The target is a DUF1488 domain-containing protein from Burkholderiales.

Target sequence: MKPAAFYDLSSGTIRFWVLVDEQFVGASVRRESLHYRYSPHNTNDDPLQTFQAHTEELEGIVRRRIASGSREPVMLRDHDLMAG

Starting nanobody, numbered sequentially: QVQLQESGGGLVQAGGSLRLSCAASGGTSSILTMAWFRQAPGKAREFAAGIVWSNGNTDYEDSVKGRFTISRDNAKNTMYLQMNSLKPEDTAVYYCAASRHYTLSGRLPEELYDYWGKGTQVTVSS

Predicted starting complex, target first:
Amino acid sequence: MKPAAFYDLSSGTIRFWVLVDEQFVGASVRRESLHYRYSPHNTNDDPLQTFQAHTEELEGIVRRRIASGSREPVMLRDHDLMAG
Amino acid sequence: QVQLQESGGGLVQAGGSLRLSCAASGGTSSILTMAWFRQAPGKAREFAAGIVWSNGNTDYEDSVKGRFTISRDNAKNTMYLQMNSLKPEDTAVYYCAASRHYTLSGRLPEELYDYWGKGTQVTVSS
């Protein structure tokens, strides 16, 4: 069963998991990265709600990072989000 | 250092009610989720109810849903558990727990709770 995504205050990131080749791969994305990519004008956005609204795209980015040789945990960079 | 203090436990007859409180002090701005866990004699500790501190989203273990209500008072940094229609199987030590993490549902895995109270005994007699 896929672990639920959660926000970690200490790192300021959403931690989440993506199914790749029958295994869950751990990943993270910074709340600021989500904010600036998806909700730049919202002064009260909830990072988990933003994450949930864009889960398909974010999981696709993780899959591309794994296919390109990244190791878990896949820490998404701002550049990863810009390429859609 | 975050500190959690439970109160409100005790002995109550089946069908009765209790209200538990958990007061948080210390660096409470880091608390994003609070929850009640319980541990019956000889059993593993289990989640009972959780609440996301910023938005009030709640989740409940199925066995308590409809009978227990978790709530918060952000001004007092205090969480409550109203327990109605108590049954003997609700007998347990109830622990307050707090986390620097949150999910949208209000339920976190037990290992993500950073701070724990010492527990308060609830005993429900037949």
């Amino acid at each position: 069963m896929k672990p639920a995504a959660f926000y970690d205050l200490s790192s300021g990131t959403i931690r989440f998991w993506v199914l790749v080749d029958e295994q869950f791969v751990g990943a993270s994305v910074r709340r600021e990265s989500l904010h600036y990519r998806y909700s730049p004008h919202n002064t009260n956005d909830d990072p988990l709600q933003t994450f949930q609204a864009h889960t398909e795209e974010l999981e696709g980015i993780v899959r591309r990072r794994i296919a390109s040789g990244s190791r878990e945990p896949v820490m998404l960079r701002d550049h990863d989000l810009m390429a859609g | 250092q975050v500190q959690l203090q439970e109160s409100g436990g005790g002995l109550v007859q089946a069908g009765g009610s209790l209200r538990l409180s958990c007061a948080a002090s210390g660096g409470t701005s880091s608390i994003l989720t609070m929850a009640w866990f319980r541990q019956a004699p000889g059993k593993a500790r289990e989640f009972a109810a959780g609440i996301v501190w910023s938005n009030g989203n709640t989740d409940y273990e199925d066995s308590v849903k409809g009978r227990f209500t978790i709530s918060r008072d952000n001004a007092k940094n205090t969480m409550y558990l109203q327990m109605n229609s108590l049954k003997p199987e609700d007998t347990a030590v109830y622990y307050c727990a707090a986390s620097r993490h949150y999910t949208l549902s209000g339920r976190l895995p037990e290992e993500l709770y950073d701070y724990w109270g010492k527990g308060t005994q609830v005993t429900v007699s037949s």

None of these binders has been made or tested, so all structures and binding outcomes are predictions.

## Step 1: S30Y and L104F

Q: Binder S30 in CDR1 grazes target L9, while binder L104 in CDR3 rests against target L48 and Q52. Is the S30Y/L104F variant worth pursuing?

A: No, it is predicted to bind far worse, with no reliable pose. The larger rings may crowd the interface, though neither can be blamed alone.

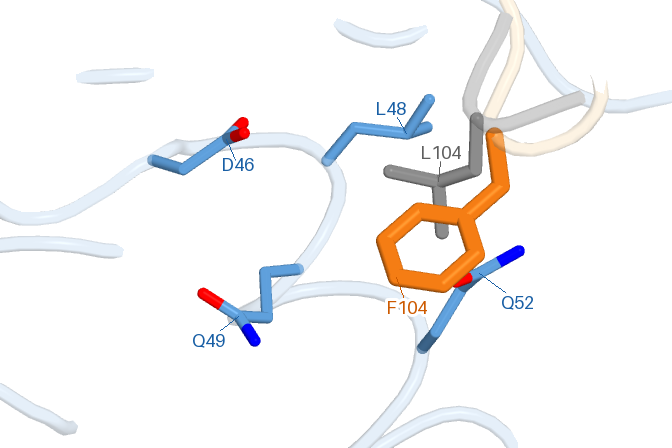
L104F, with the old side chain gray, the new one orange, and target L48, Q49 and Q52 blue. In every panel, a dashed line is a polar contact in that particular model; a bond that most other predictions lack is treated as absent in the text.

## Step 2: S29V and L104W

Q: Binder S29 in CDR1 has no lasting contact, while L104 meets target L48 and Q52. Would S29V with L104W improve on the starting design?

A: No, a large setback is predicted, and the pose is uncertain. A second aromatic at 104 hints at limited room, but S29V could contribute.

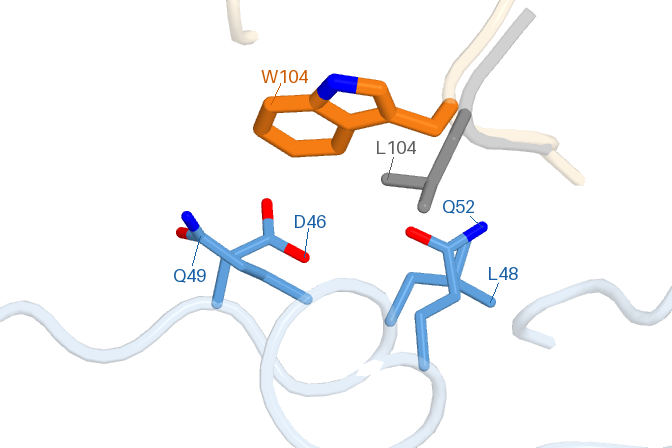
L104W with target L48, Q49 and Q52.

## Step 3: W53T and S54R

Q: Neither W53 nor S54, in the binder's CDR2, steadily touches the target. After W53T and S54R, does the binder attach better?

A: Yes, it is predicted to, and this becomes the baseline, the design to beat. T53 makes no steady contact, but R54 packs against target D46, forms a salt bridge with it, and hydrogen-bonds to the backbone of target N44 and D45. These contacts plausibly outweigh repulsion from nearby target R31, although the two substitutions are not separated.

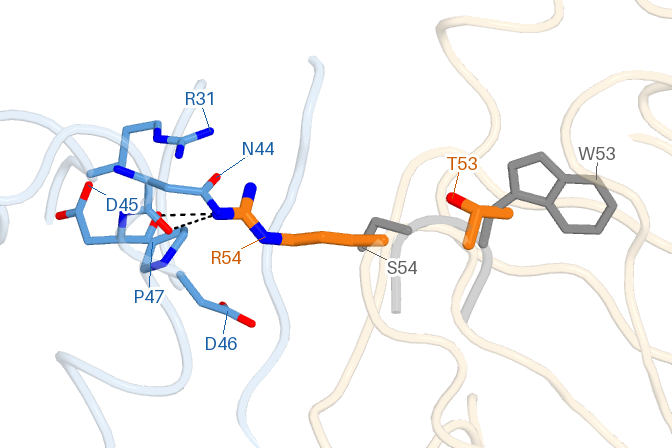
S54R and W53T with target R31, N44, D45 and D46.

## Step 4: L104V and L112D

Q: In the binder's CDR3, L104 leans on target L48 and Q52, and L112 on target F6. Are L104V and L112D likely to strengthen binding?

A: No, they are expected to weaken it greatly, leaving no dependable pose. Valine may be too short, aspartate may be ill suited to an aromatic neighbour, or both.

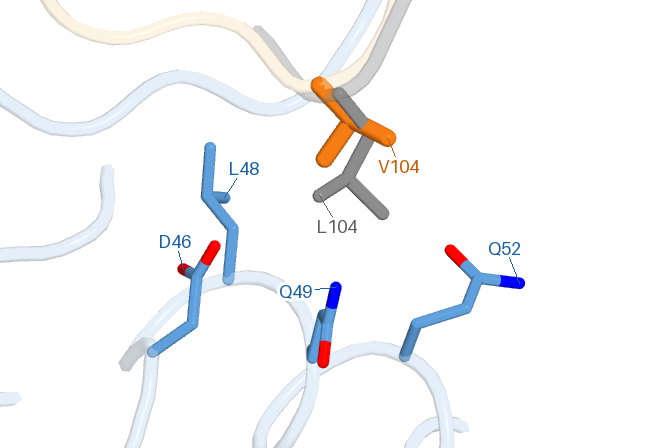
L104V laid onto the earlier pose, with target L48 and Q52.

## Step 5: E110I

Q: Binder E110 lies in CDR3 without a steady target partner. Is E110I worth pursuing?

A: Not for binding, which is predicted to stay about the same. Isoleucine finds no partner either, and the baseline keeps E110.

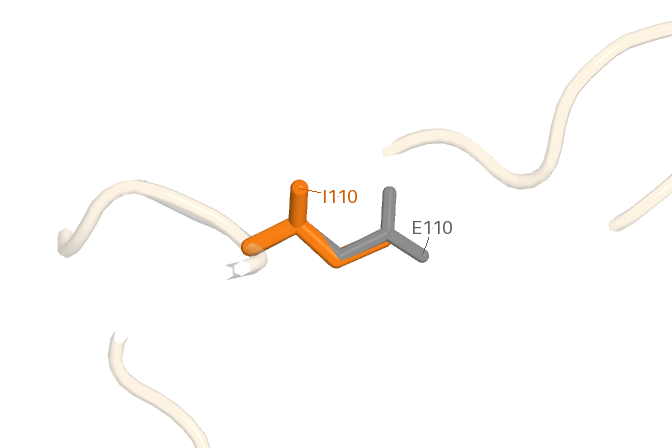
E110I, with no target residue close enough to draw.

## Step 6: R54T and Y102V

Q: Binder R54 engages the target loop from N44 to D46. Binder Y102, in CDR3, pairs backbones with target Y7, packs against target Y7, D46 and L48, and hydrogen-bonds to that aspartate. Would swapping the baseline for R54T/Y102V be an improvement?

A: No, the model gives a severe setback and cannot place the binder with confidence. Both shorter side chains probably lose their reach to target D46.

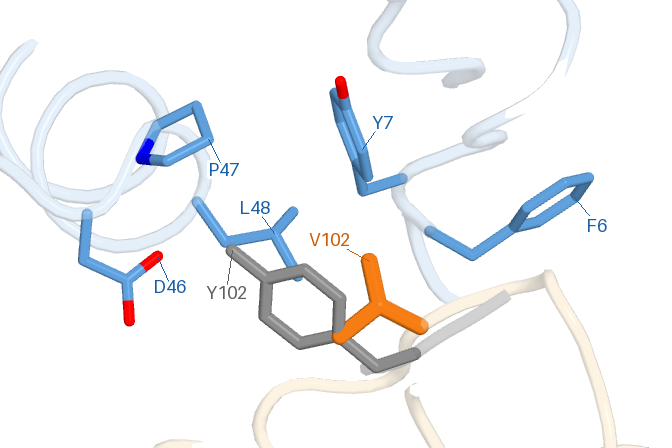
Y102V overlaid on the earlier pose, with target Y7, D46 and L48.

## Step 7: T28I

Q: Binder T28 in CDR1 makes no persistent contact. Does T28I help the binder attach?

A: No, predicted attachment is about as before. Isoleucine also stays out of the interface, so the substitution is not kept.

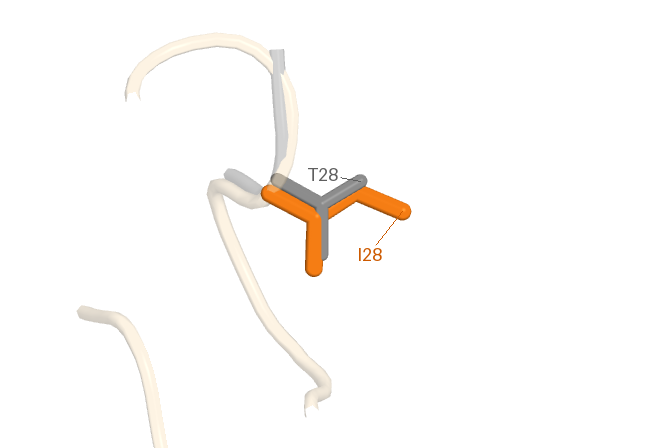
T28I, with no target residue in drawing range.

## Step 8: T33L

Q: Binder T33, also in CDR1, has no regular contact with the target. Is T33L likely to strengthen binding?

A: Yes, stronger binding is predicted, and L33 joins the baseline. It has no steady target partner either, so the contacts do not explain the gain.

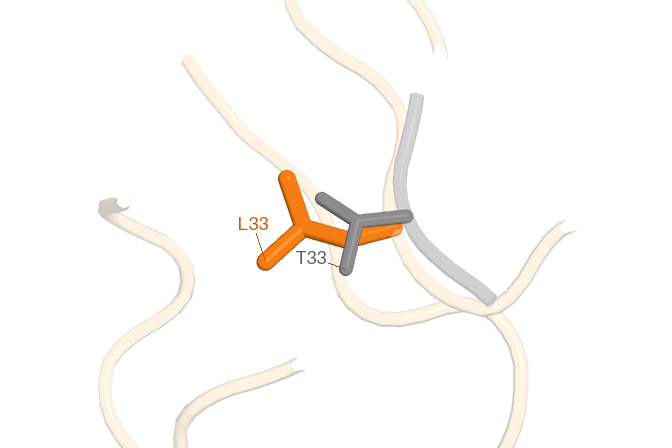
T33L, with no target residue near enough to show.

## Step 9: L108G

Q: Binder L108 in CDR3 only brushes target F6. Is L108G worth pursuing?

A: No, computed binding is far worse, with no convincing pose. So light a contact hardly explains this. Glycine's flexibility and missing side chain may unsettle the loop.

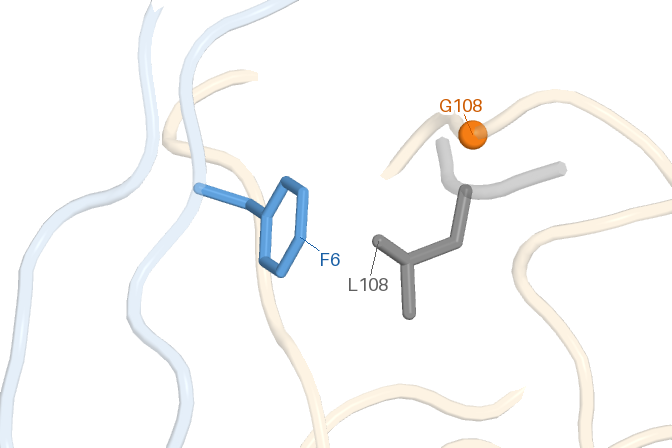
L108G with target F6.

## Step 10: R54Q

Q: Binder R54 hydrogen-bonds to target N44 and D45 and forms a salt bridge with target D46. Would R54Q improve on the baseline?

A: No, a setback is predicted. Glutamine holds no steady contact, suggesting that arginine's length and charge matter more than relief from target R31.

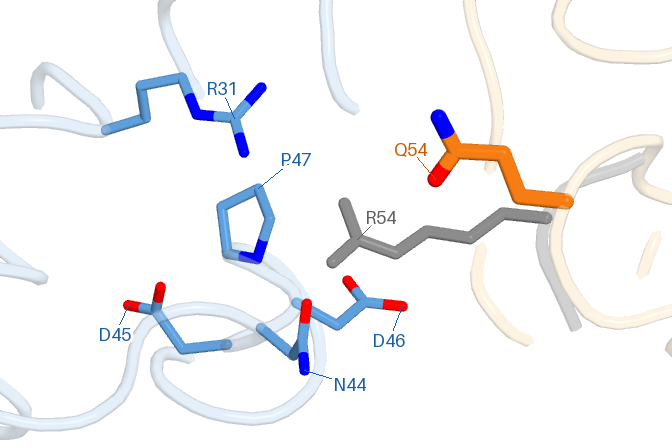
R54Q with target R31, N44, D45 and D46.

## Step 11: H101Y

Q: Binder H101 in CDR3 lies against target F6 and D8. After H101Y, does the binder attach better?

A: No, it is modelled as attaching much less well. Tyrosine keeps both partners, and binder L108 now packs against target F6, so the contacts leave the loss unexplained.

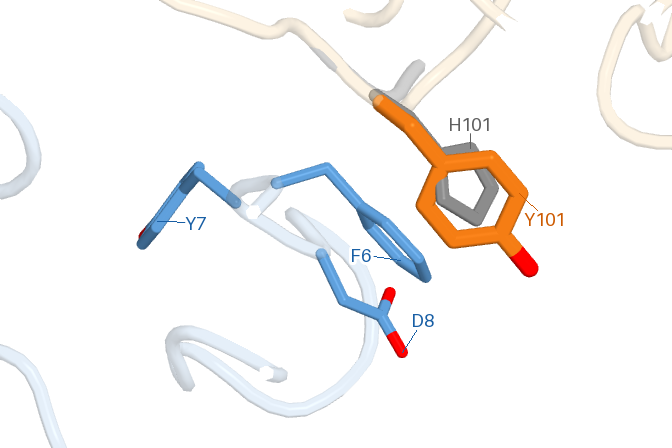
H101Y with target F6, Y7 and D8.

## Step 12: H101R

Q: The baseline still has H101 against target F6 and D8. Is H101R likely to strengthen binding?

A: Yes, a large gain is predicted, and R101 enters the baseline. It keeps both partners and adds a salt bridge to target D8. Binder L32 loses its packing with target L9, while binder L108 settles against target F6. Tyrosine also brings that L108 contact, so the charge pair is the likelier cause.

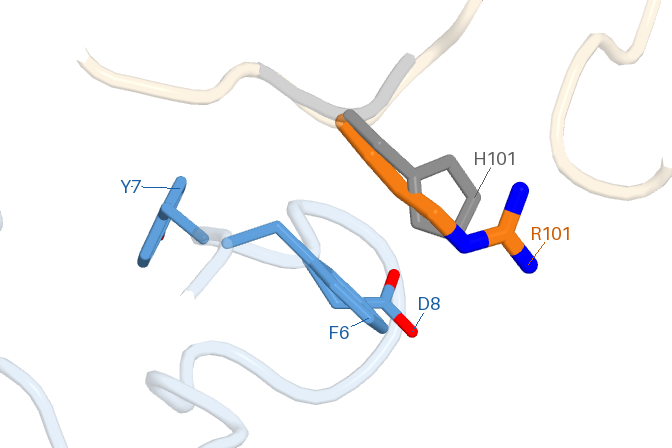
H101R with target F6, Y7 and D8.

## Step 13: Y102W and L104Q

Q: Binder Y102 sits among target Y7, D46 and L48, and binder L104 meets target L48 and Q52. Is Y102W/L104Q worth pursuing?

A: No, it is expected to bind far worse, and no clear pose emerges. Extra bulk at 102 or polarity at 104 could disturb the packing around target L48.

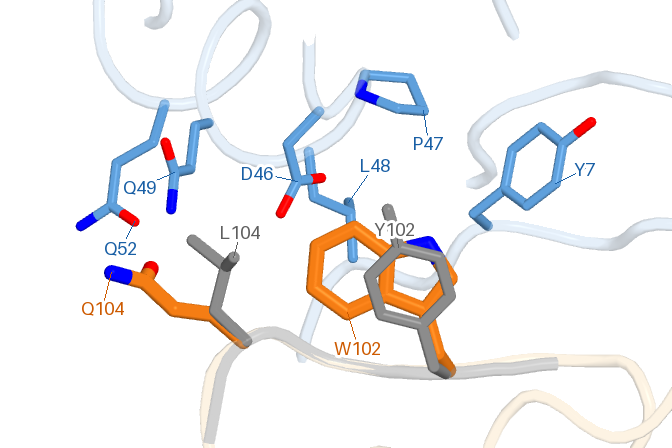
Y102W and L104Q laid onto the earlier pose, with target Y7, D46, L48 and Q52.

## Step 14: N55H

Q: Binder N55 in CDR2 skims target D46 and Q49. Would moving to N55H improve the baseline?

A: No, the prediction is a lateral change, so N55 stays. Histidine packs against and hydrogen-bonds to target D46, and binder R54 gains a hydrogen bond to target N44. The cost of stripping water from these polar groups may cancel the benefit.

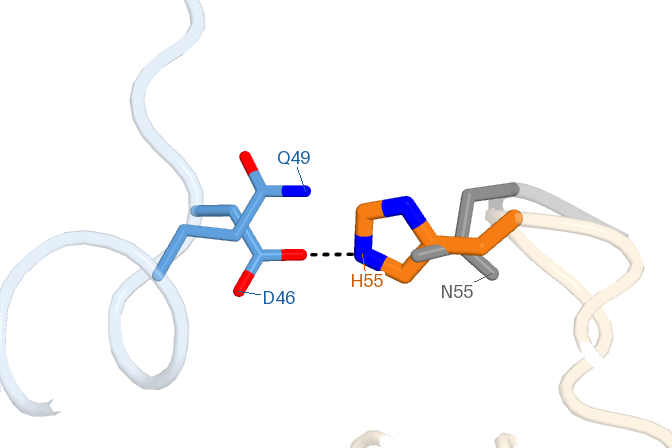
N55H with target D46 and Q49.

## Step 15: Y102W

Q: Binder Y102 nestles against target Y7 and L48 and hydrogen-bonds to target D46. With Y102W alone, does the binder attach better?

A: No, predicted attachment is much poorer, without a trustworthy pose. Tryptophan thus does harm even without L104Q, perhaps because it is larger and lacks tyrosine's hydroxyl.

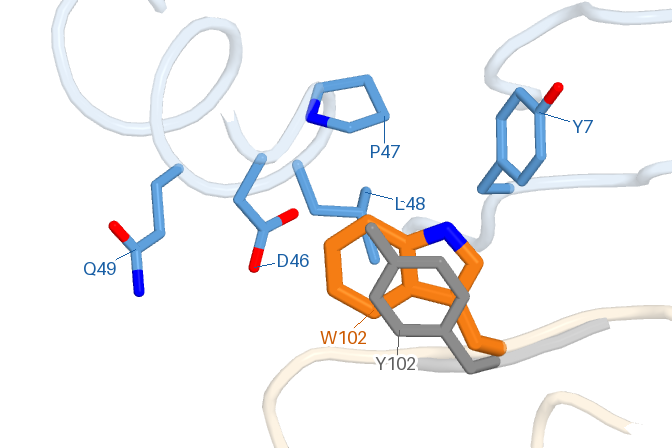
Y102W overlaid on the earlier pose, with target Y7, D46 and L48.

## Step 16: Y102K

Q: Binder Y102 touches the target's acidic D46 as well as its Y7 and L48. Is Y102K likely to strengthen binding?

A: No, it is predicted to weaken it sharply. Lysine forms a salt bridge with target D46, still touches target L48, and keeps the backbone bond to target Y7 but no longer packs against it. Binder R54 also loses its bond to the target N44 backbone and its packing on target D46. The new charge pair apparently cannot repay these losses.

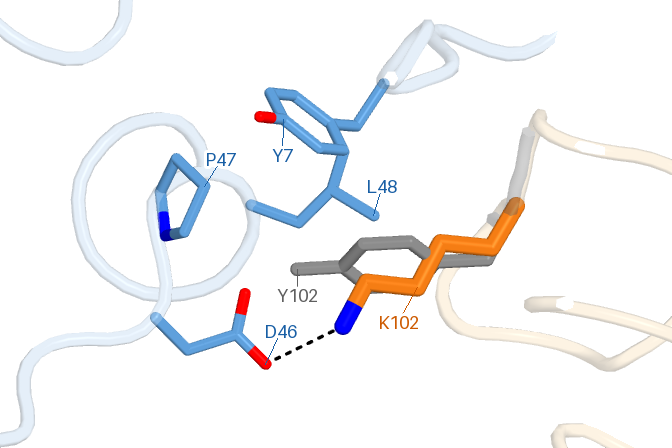
Y102K with target Y7, D46 and L48.

## Step 17: R54T and Y102S

Q: Binder R54 touches target N44 and D46, while binder Y102 spans target Y7, D46 and L48. Is R54T/Y102S worth pursuing?

A: No, modelled binding is far worse. T54 has no steady contact and S102 keeps only the backbone bond to target Y7, though binder L104 picks up target Q49. Backbone pairing seems insufficient without the longer side chains.

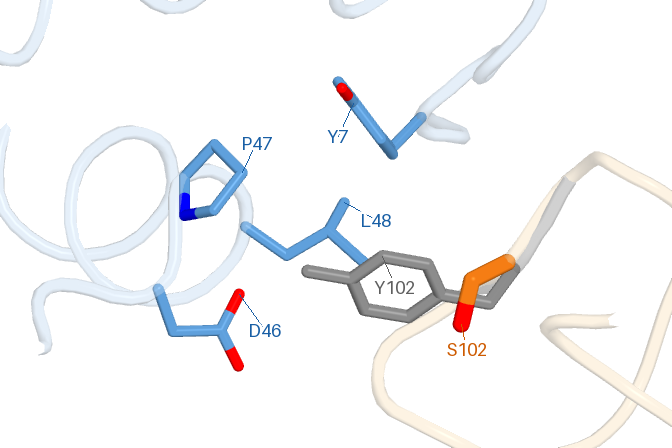
Y102S with target Y7, D46 and L48.

## Step 18: L32Y

Q: Binder L32 in CDR1 presses against target Y7. Would swapping the baseline for L32Y be an improvement?

A: No, a major setback is predicted, with no settled pose. Tyrosine may be too large for the space that leucine fills.

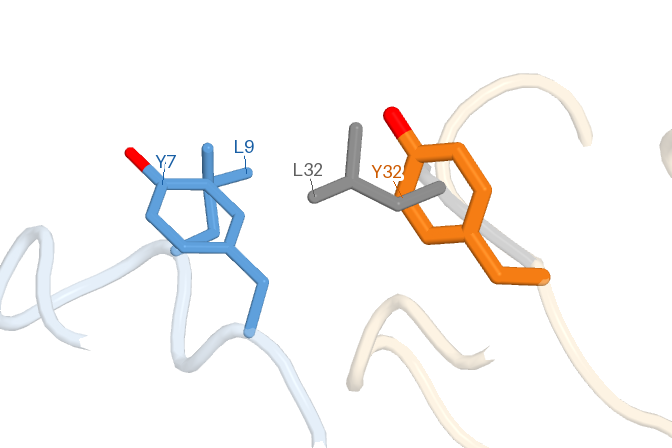
L32Y with target Y7 and L9.

## What the target wants

The best design carries T33L, W53T, S54R and H101R. It is predicted to bind far better than the start, with a confidently modelled interface.

Final sequence: QVQLQESGGGLVQAGGSLRLSCAASGGTSSILLMAWFRQAPGKAREFAAGIVTRNGNTDYEDSVKGRFTISRDNAKNTMYLQMNSLKPEDTAVYYCAASRRYTLSGRLPEELYDYWGKGTQVTVSS

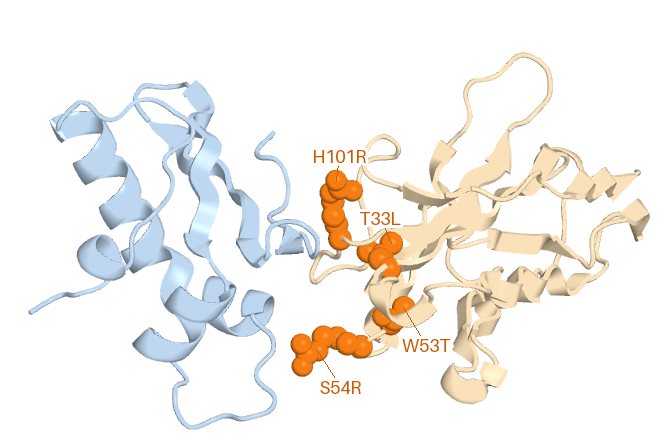
The final complex, with the target pale blue, the binder pale orange and the side chains that differ from the start as orange spheres.

The predictions favor a CDR3 whose backbone pairs with target L9 and Y7 through binder R100 and Y102. Position 101 does best with arginine, which lies against target F6 and reaches the charge of target D8. Position 102 prefers tyrosine to every replacement tried, probably because it combines aromatic packing with a hydrogen bond to target D46. In CDR2, a long, positive side chain at 54 suits the target loop around that aspartate.

Around this core, the models favor binder leucines: L32 against target Y7, L104 against target L48 and Q52, and L108 and L112 joining T103 against target F6. The evidence for 104 and 112 comes only from paired substitutions. Leucine is also favored at 33, for reasons the contacts do not reveal.

The predictions argue against tyrosine at binder positions 32 and 101, glycine at 108, glutamine at 54, and trading the ring at 102 for a salt bridge.